Student: The target is a VWA domain-containing protein from bacteria, and the chain shown may be only one domain of it. Target sequence: MDTIYDDLLPSGAQIQGQQEGDVKYPYADKCPVVLLLDTSGSMSGKPIRELNEGLKVLLRELLNDPEAKQRVEVAVVTFGGSVKVIQDFKLPEDTKIPELQAGGSTPMGEAIEKGIELLAKRKKYLRQQGVNYYRPWLVLITDGYPTDMKKGDRTYNKVRNDLLQQVNGKHIIAWFFGTETADFNTLKDLHPQGLVFKLKEHRFKEIFKWLSASMSAVSKSTPGQKAGVPNPAKFSQDIISVEI
The binder is a minibinder of 94 residues. Starting design: MSDVESGLSPDQQARLRRILARGAESDDDDELFFLAVELLDLFLSMDLPSYEQSDLVRRFKDEYGDLFAKAHDYFRSDDDDDDDDRDDDRDDDR

Structure prediction before any mutation:
């Protein structure tokens, strides 16, 4: 006989449910992002310092974005000598990434497979918790050649086939960034959509600012929410008026 | 400011106009996503100064974000195609 009145008292019940499960802000759709970061020996000196500074920029900008800070979950995997999971998926407020060190070989194939594995596990966990999510991102940043695979070998073919299945099956969006010394022939062959970008002068801050802006834009495009329409007249007028 | 002159050649300006014009016409989320990709590629190809607050850089970010937001279904997870349970799929090593 009391259930009818319990349905009329919703304000008291909301506090009870907030401590269940370990997904923060479960009403905000999540965007899992795994960063696969080359920390091989060629990254010594300025490149690894620039990478570390870019990560700080990324986290700061995500923390300052009201939508992204509750939605973007970052995992960090390094590959330099070995493949290491620096952190599993965490919101920016919970993220603590140590200063990355350069060294060793470039186990790129293993890093890619680890990234796919981590994303699959995170998606499964979010589904089990009833939390919605955007298509996750796999972001590779490298300055070199893979040392654990060559075009045509078994490891290479497995990595290539797994990326093809994941990307063309719309399970992930993969982004490959290479510095001027990266193996672009391999990167382009591995990526089914050819999303491989060249970075000038190890300017990792620009990549991480782009990632922040992209994740912010995705966070604002929740299903059923109409986002802003691109305004070509705004850009076209500015380009024309500042004729070189 | 002269930042635009240092960052955009005539070919780059024509490419930018094409991307934005096509973005205004399209309602295909895959096309809109790849237009945003082309805009990112154009941005990364420019010889821009490292000034973060140049008006051109800010406008690139705005247009890129608008294309991304308009491509909203491209970023939607498809739960029917998200069956990554390798414990139940015995063909993942093929």
What does the site look like, and how far can I trust the outcomes?

Tutor: VWA domains are a widespread fold, often involved in protein-protein contacts. The site here has a greasy floor, with Ile173, Trp175, Phe177, Leu195 and Phe197 on strands and a nearby loop, and Trp210 on a helix. Around it lie many positive residues, including Lys123, Arg127, Lys170, Lys200 and Arg203, plus a loop at Tyr133 to Arg135. The binder's second and third helices cover most of this. As for trust, structures and outcomes alike are computed: they reflect how good each interface is predicted to look, and no experiment stands behind them.

Student: The first mutant carries Gln53 to Arg, in helix 3, and Ser77 to Ala, in the loop after it. Claim: it and the starting design are predicted to bind about equally. True or false?

Tutor: False; the mutant is predicted to bind better, so it becomes the template. Gln53 has no steady contact, whereas Arg53 forms a salt bridge with the target's Glu206, despite sitting near the like-charged Arg203. Residue 77 packs on Tyr133 before and after. The pose also shifts, and the binder's Asp81 and Asp85 gain salt bridges with Lys123 and Arg127. The added charge pairs probably help, but the two mutations aren't separated.

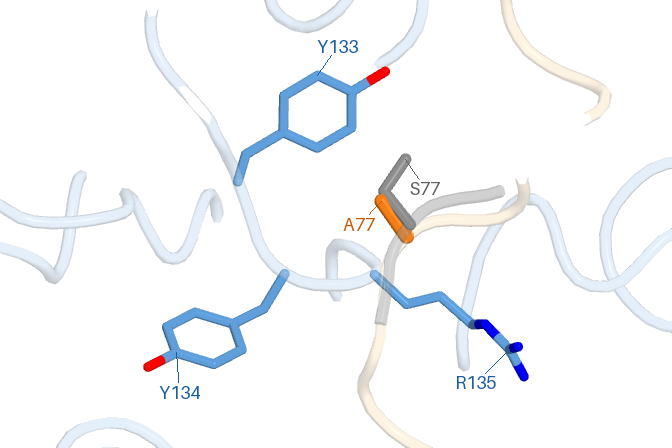
Ser77 to Ala in close-up, with the old side chain in gray, the new one in orange, and the target's Tyr133, Tyr134 and Arg135 in blue. Here and below, any dashes link polar atoms that lie close in one sampled model; the discussion ignores those that don't recur across predictions.

Student: Next come three mutations in helix 2: Val37 to Trp, Phe43 to His and Leu44 to Val. Explain how they change predicted binding.

Tutor: They erode it severely, and the template stays. In the template, Val37 packs on Trp175, Leu195 and Phe197. Phe43 only grazes Arg203 and Glu206, while Leu44 packs on Phe197, Leu199 and Ile207, and its backbone hydrogen-bonds to Arg203. The mutant has no reliable predicted pose, so its new contacts can't be read. Trp may simply be too big for Val37's place, though any of the three could be responsible.

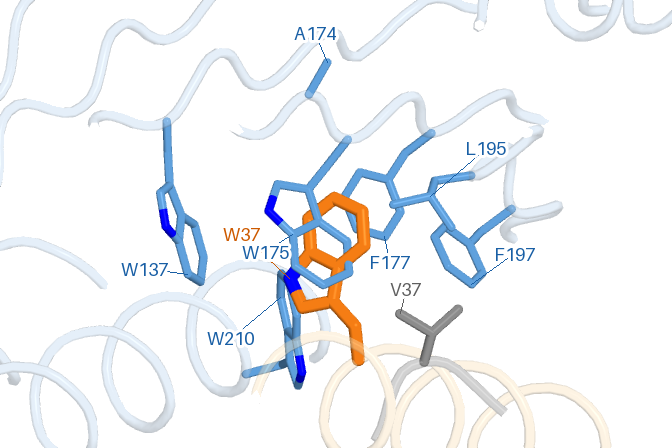
Val37 to Trp, laid onto the earlier design's pose, near the target's Trp175, Leu195 and Phe197.

Student: Now two neighbors in helix 3, Phe68 to Glu and Ala69 to Ile. Is this predicted to be a gain-of-affinity mutant?

Tutor: No, predicted affinity falls by a large margin, and the template is kept. Phe68 packs on the target's Trp137, Trp175 and Ser214; Ala69 makes only slight contact with Ser221. The model can't place this mutant dependably either. A likely reason is that Glu puts a negative charge where an aromatic ring was resting against aromatic neighbors, but Ile69 can't be cleared.

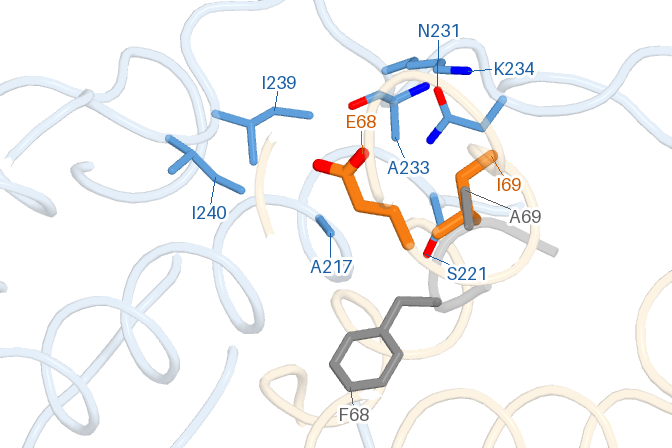
Phe68 to Glu and Ala69 to Ile, laid onto the earlier design's pose, near the target's Ala217, Ser221 and Ile239.

Student: True or false: Ser50 to Asp, in helix 3, with Asp92 to Arg, in the tail, would boost the binder's predicted affinity.

Tutor: False; it is predicted to go down, so neither mutation is kept. Ser50 has no steady contact, and Asp50 comes only within grazing distance of Glu206. Residue 92 touches nothing steadily in either form. The pose shifts, and three template contacts vanish: Asp41 on Phe197, Arg53's salt bridge with Glu206, and Phe68 on Trp137. Asp50 and Glu206 are both negative, which may disfavor the old arrangement.

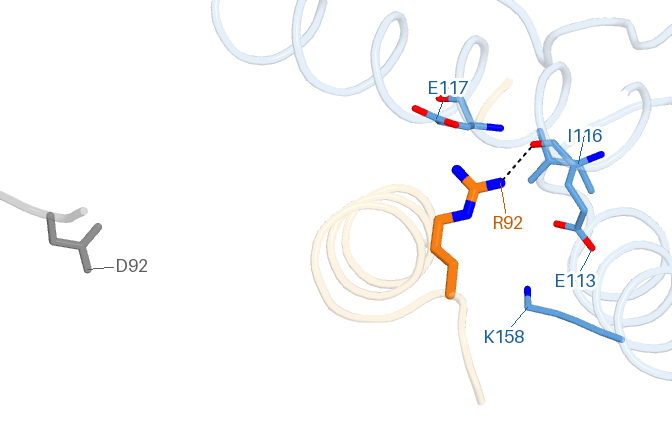
Asp92 to Arg, with the old binder laid onto the new pose, near the target's Glu113, Glu117 and Lys158.

Student: What consequence do Lys61 to Leu and His72 to Gly, both in helix 3, have for predicted binding?

Tutor: Essentially none, and the template remains. Lys61 has no steady contact, while Leu61 packs on Lys209, Trp210 and Ala213. Against that, His72 packs on Ser221 and Gly72 hardly reaches it. Elsewhere, Asp29 gains a salt bridge with Lys226 and Ser45 a backbone hydrogen bond to Lys200, but Arg53 loses Glu206 and Asp81 loses its hydrogen bond to Tyr133. The gains and losses plausibly cancel.

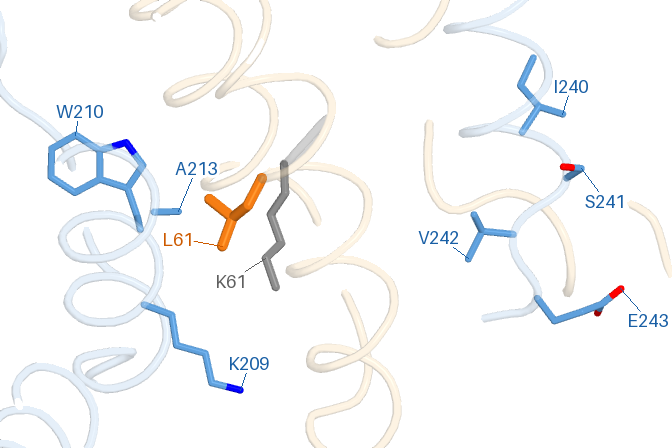
Lys61 to Leu near the target's Lys209, Trp210 and Ala213.

Student: Claim: a mutant with Asp41 to Val, in helix 2, and Arg58 to Lys, in helix 3, is predicted to match the template. True or false?

Tutor: False; it is predicted to bind far worse, and it is dropped. Locally that is surprising: Asp41 packs on Phe197, and Val41 keeps that contact and adds Val242. Residue 58 has no steady contact before or after. The damage shows nearby, where Leu40 loses Phe177, and Leu44 loses both Phe197 and its backbone hydrogen bond to Arg203. Those losses fit the drop, but the contacts don't show what triggers them.

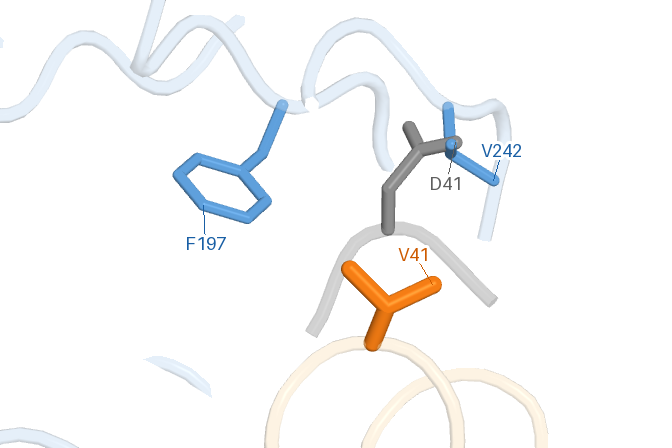
Asp41 to Val near the target's Phe197 and Val242.

Student: Explain how Phe33 to Leu, in helix 2, and Arg90 to Leu, in the tail, change predicted binding.

Tutor: They weaken it drastically, so the template stands. Phe33 packs on Ile173, Trp175 and Leu195, while Arg90 has no steady contact. The mutant's pose is too uncertain to interpret. Leu is greasy but lacks the flat ring, which probably matters beside Trp175. Arg90's lack of contact makes Phe33 the likelier culprit, not a proven one.

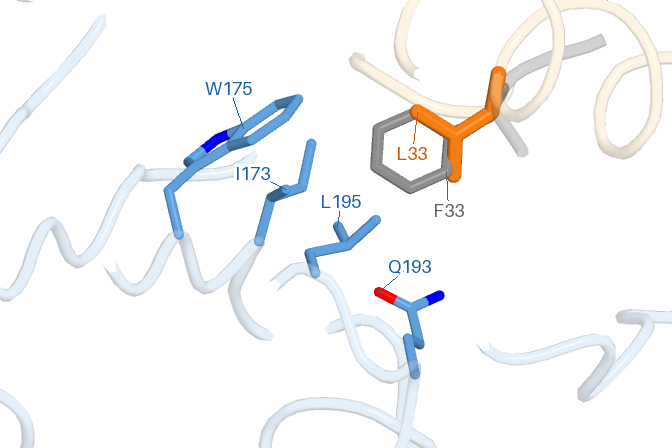
Phe33 to Leu near the target's Ile173, Trp175 and Leu195.

Student: Is Val37 to Leu together with Phe68 to Ser a predicted gain in affinity?

Tutor: No, it is a large predicted loss, and nothing carries over. Val37 gives up its place on Trp175, Leu195 and Phe197, and Phe68 its place on Trp137, Trp175 and Ser214. Again there is no trustworthy pose to show what replaces them. Ser is small and polar, so it probably can't fill in for the Phe ring. How much Leu37 contributes stays open.

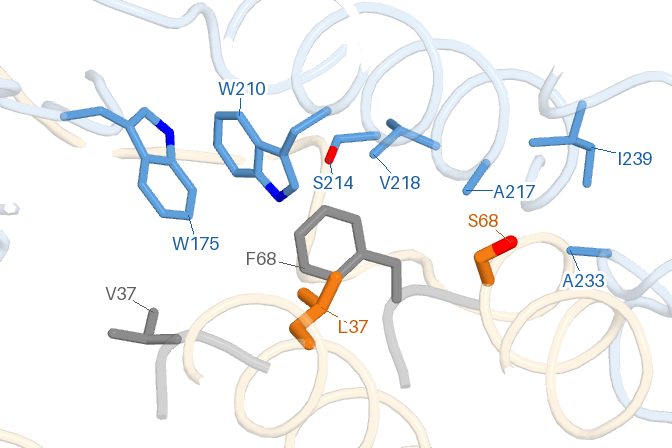
Val37 to Leu and Phe68 to Ser, laid onto the earlier design's pose, near the target's Trp175, Trp210 and Ser214.

Student: True or false: Asp41 to Asn plus Ala77 to Ile would raise the binder's predicted affinity.

Tutor: False; predicted affinity drops sharply, and the template is unchanged. Asp41 packs on Phe197 and Ala77 on Tyr133. The mutant's placement isn't dependable, so the fate of both contacts is unknown. Asn is close to Asp in size but uncharged, and Ile is much bulkier than Ala. The contacts don't say which change matters.

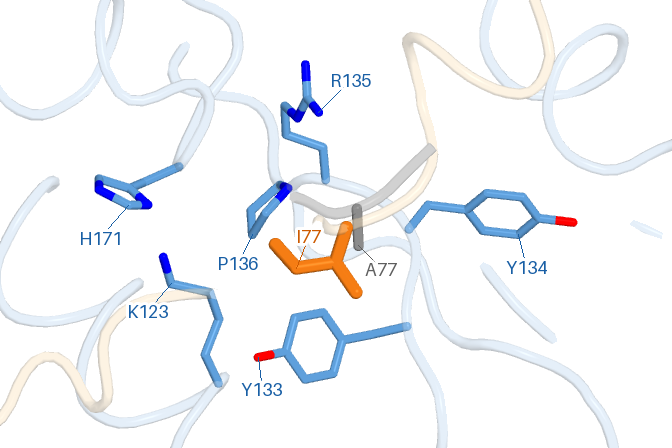
Ala77 to Ile near the target's Tyr133, Tyr134 and Arg135.

Student: What consequence do Phe33 to Ala and Val37 to Ala, one helical turn apart, have for predicted binding?

Tutor: Binding is predicted to become much weaker, so both are rejected. In the template, these side chains share Trp175 and Leu195, with Phe33 also on Ile173 and Val37 also on Phe197. No firm pose emerges for the mutant. Losing the ring at 33 probably leaves a gap over the greasy floor, but this pair alone can't divide the blame.

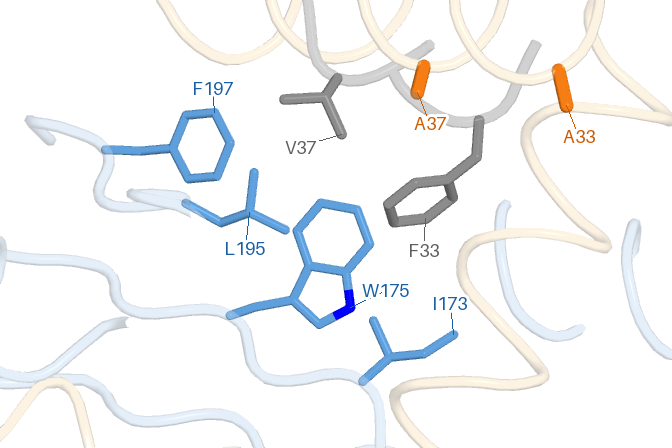
Phe33 to Ala and Val37 to Ala, laid onto the earlier design's pose, near the target's Ile173, Trp175, Leu195 and Phe197.

Student: Claim: with Phe34 to Thr, Asp41 to Thr and Ala77 to Ser, the mutant is predicted to bind as well as the template. True or false?

Tutor: False; it is predicted to bind far worse, and the template holds. Phe34 packs on Leu195, Asp41 on Phe197 and Ala77 on Tyr133. The model gives no secure pose for the mutant. Ser77 merely restores the starting residue, which packs on Tyr133 too, so suspicion leans toward the helix 2 changes. Thr34 lacks a ring to cover Leu195, which may be part of it.

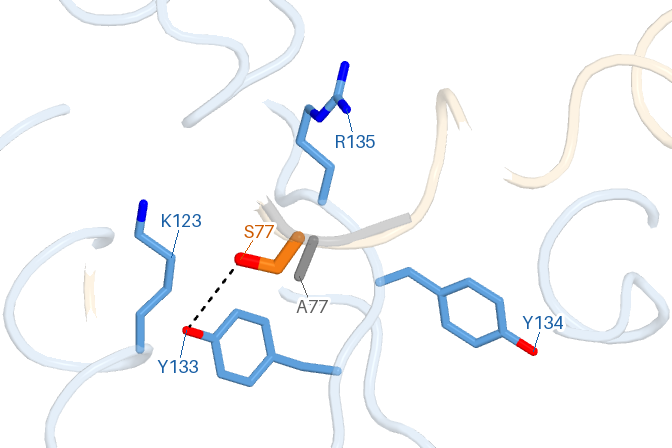
Ala77 to Ser near the target's Tyr133, Tyr134 and Arg135.

Student: Explain how Arg53 to Lys and Lys61 to Arg, both in helix 3, change predicted binding.

Tutor: They weaken it, though not catastrophically, and the template stays. Arg53 has its salt bridge with Glu206; Lys53, although still positive, makes no steady contact. Residue 61 finds no steady partner as Lys or as Arg. The pose shifts, and Asp85 loses its salt bridge with Arg127. Fewer charge pairs is a reasonable explanation, with the two mutations still entangled.

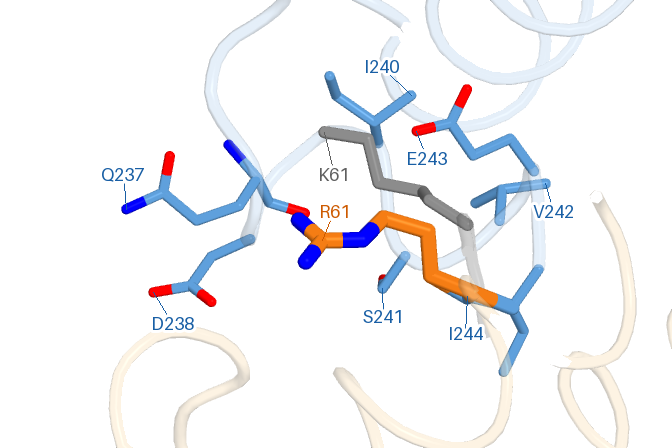
Lys61 to Arg near the target's Asp238, Ser241 and Glu243.

Student: Is the triple mutant Phe34 to Tyr, Tyr64 to Ile and Asp84 to Leu, in helices 2, 3 and 4, a predicted gain in affinity?

Tutor: Yes, predicted affinity improves, and all three mutations enter the template. Phe34 packs on Leu195, while Tyr34 hydrogen-bonds to Gln193. Residue 64 packs on Trp210 as Tyr and as Ile. Asp84 has no steady contact, but Leu84 packs on Lys123. With a shifted pose, Ser45's backbone hydrogen-bonds to Lys200 and His72 packs on Pro223. Tyr probably suits position 34 because it keeps a ring and adds a polar group, but the credit is shared.

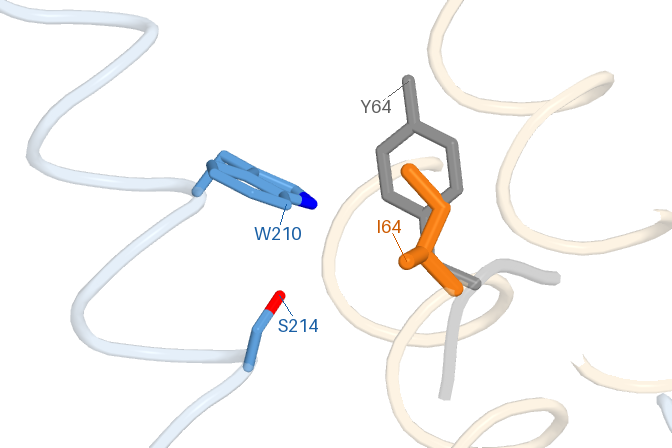
Tyr64 to Ile near the target's Trp210 and Ser214.

Student: On this updated template, true or false: Lys61 to Leu, in helix 3, and Asp78 to Asn, in the following loop, would boost predicted affinity.

Tutor: True, it is predicted to go up, and both mutations are carried forward. Lys61 now already packs on Lys209, Trp210 and Ala213, and Leu61 keeps all three. Asp78 has no steady contact; Asn78's side chain hydrogen-bonds to the backbone of Gly169, and the residue packs on Lys170. Leu56 also gains Ile239, and Asp85 gains Lys124. The new contacts at 78 are a plausible source of the gain, but the pair isn't separated.

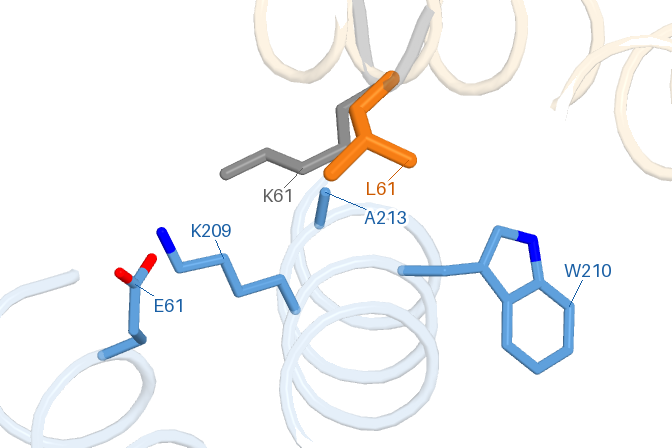
Lys61 to Leu near the target's Lys209, Trp210 and Ala213.

Student: What consequence do Val37 to Ala, Asp41 to Gly and Asp82 to Arg, the last in helix 4, have for predicted binding?

Tutor: Next to none, so the template is retained. Ala37 keeps Trp175 but lets go of Leu195 and Phe197. Residue 41 grazes Phe197 either way. Asp82 has a salt bridge with Arg127; Arg82 packs on that same residue despite the like charge. Tyr34 gains Leu195, while His72 loses Pro223. The small gains may offset the small losses.

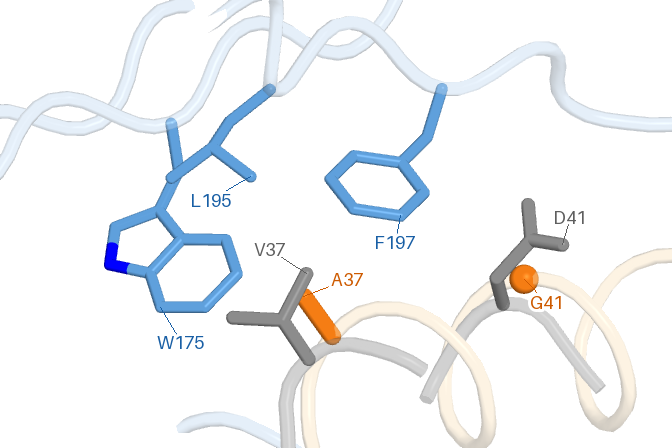
Val37 to Ala and Asp41 to Gly near the target's Trp175, Leu195 and Phe197.

Student: Claim: a mutant with Ser6 to Arg near the start of the chain, Arg59 to Ala in helix 3 and Asp92 to Arg in the tail is predicted to equal the template. True or false?

Tutor: True, about equally, which gives no reason to replace the template. Ser6 grazes Ile239 and Arg6 has no steady contact. Arg59 packs on Phe235, and Ala59 loses that. Residue 92 is idle in both forms, and His72 loses Ser221. These contacts are probably peripheral, since losing them together costs little in the prediction.

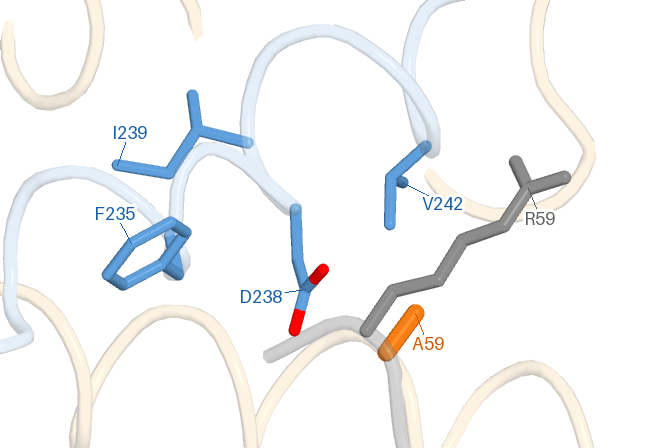
Arg59 to Ala near the target's Phe235, Asp238 and Ile239.

Student: Explain how Phe68 to Glu, with Asp82 to Arg, changes predicted binding.

Tutor: It cuts it drastically, and the template stays. Phe68 still packs on Trp137, Trp175 and Ser214 in the template, and Asp82 still pairs with Arg127. The mutant's pose can't be relied on. Arg82 is tolerated in an earlier mutant, so Glu68 is the stronger suspect, probably because a charge replaces a greasy ring.

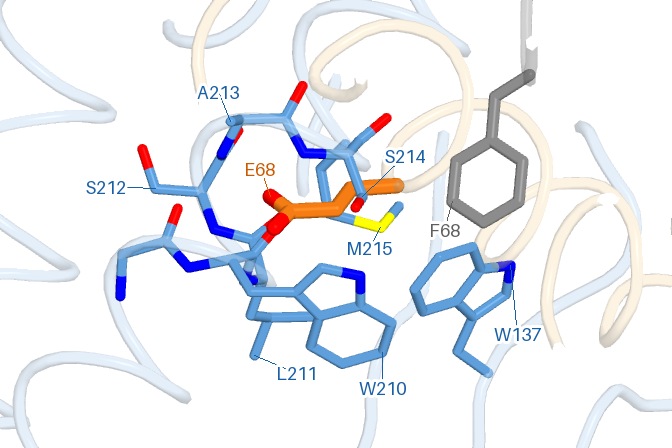
Phe68 to Glu, laid onto the earlier design's pose, near the target's Trp137, Trp210 and Ser214.

Student: So which design ends up on top?

Tutor: The template carrying Gln53 to Arg, Ser77 to Ala, Phe34 to Tyr, Tyr64 to Ile, Asp84 to Leu, Lys61 to Leu and Asp78 to Asn. It is predicted to bind far better than the starting design. Final design: MSDVESGLSPDQQARLRRILARGAESDDDDELFYLAVELLDLFLSMDLPSYERSDLVRRFLDEIGDLFAKAHDYFRANDDDDDLDRDDDRDDDR

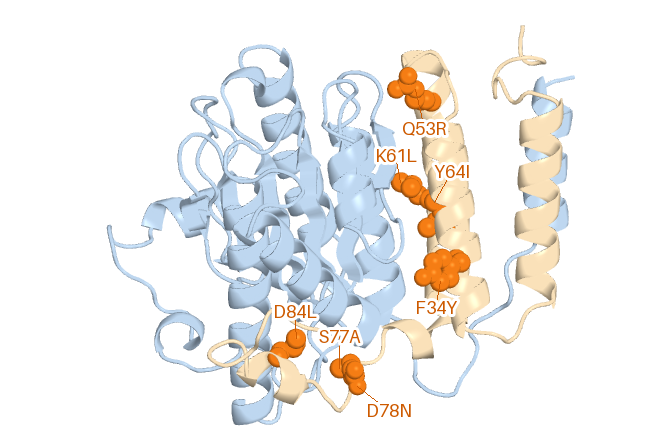
The whole final complex, with the target in pale blue, the binder in pale orange, and the side chains that differ from the start as orange spheres.

Student: What does this target want from a binder?

Tutor: The predictions favor a greasy, ring-bearing core. Phe68 should stay aromatic: Glu fails twice and Ser once, always in company. Phe33 looks similar, since Leu and Ala both accompany large losses. At 34, Tyr does well and Thr badly. Position 37 favors something modest: Val works and Ala is tolerated once, while the mutants with Trp or Leu collapse.

Beside Trp210, greasy side chains suit positions 61 and 64. Leu61 appears in one neutral and one improved mutant, Arg61 in a weaker one. Around the rim, the target's positive residues favor acids such as Asp81 and Asp85, and Arg53 pairs with Glu206 where Lys53 does not. Asn78 and Leu84 add edge contacts, though neither is tested alone.

What to avoid is charge or lost bulk at 68 and 33, and probably an acid at 50, near Glu206. Asp41 deserves caution: mutants with Val, Asn or Thr there fall far, yet one with Gly holds level, and the contacts don't explain why. Positions 59 and 92 look more forgiving. Most mutations arrive in groups, so these are leanings to test one at a time.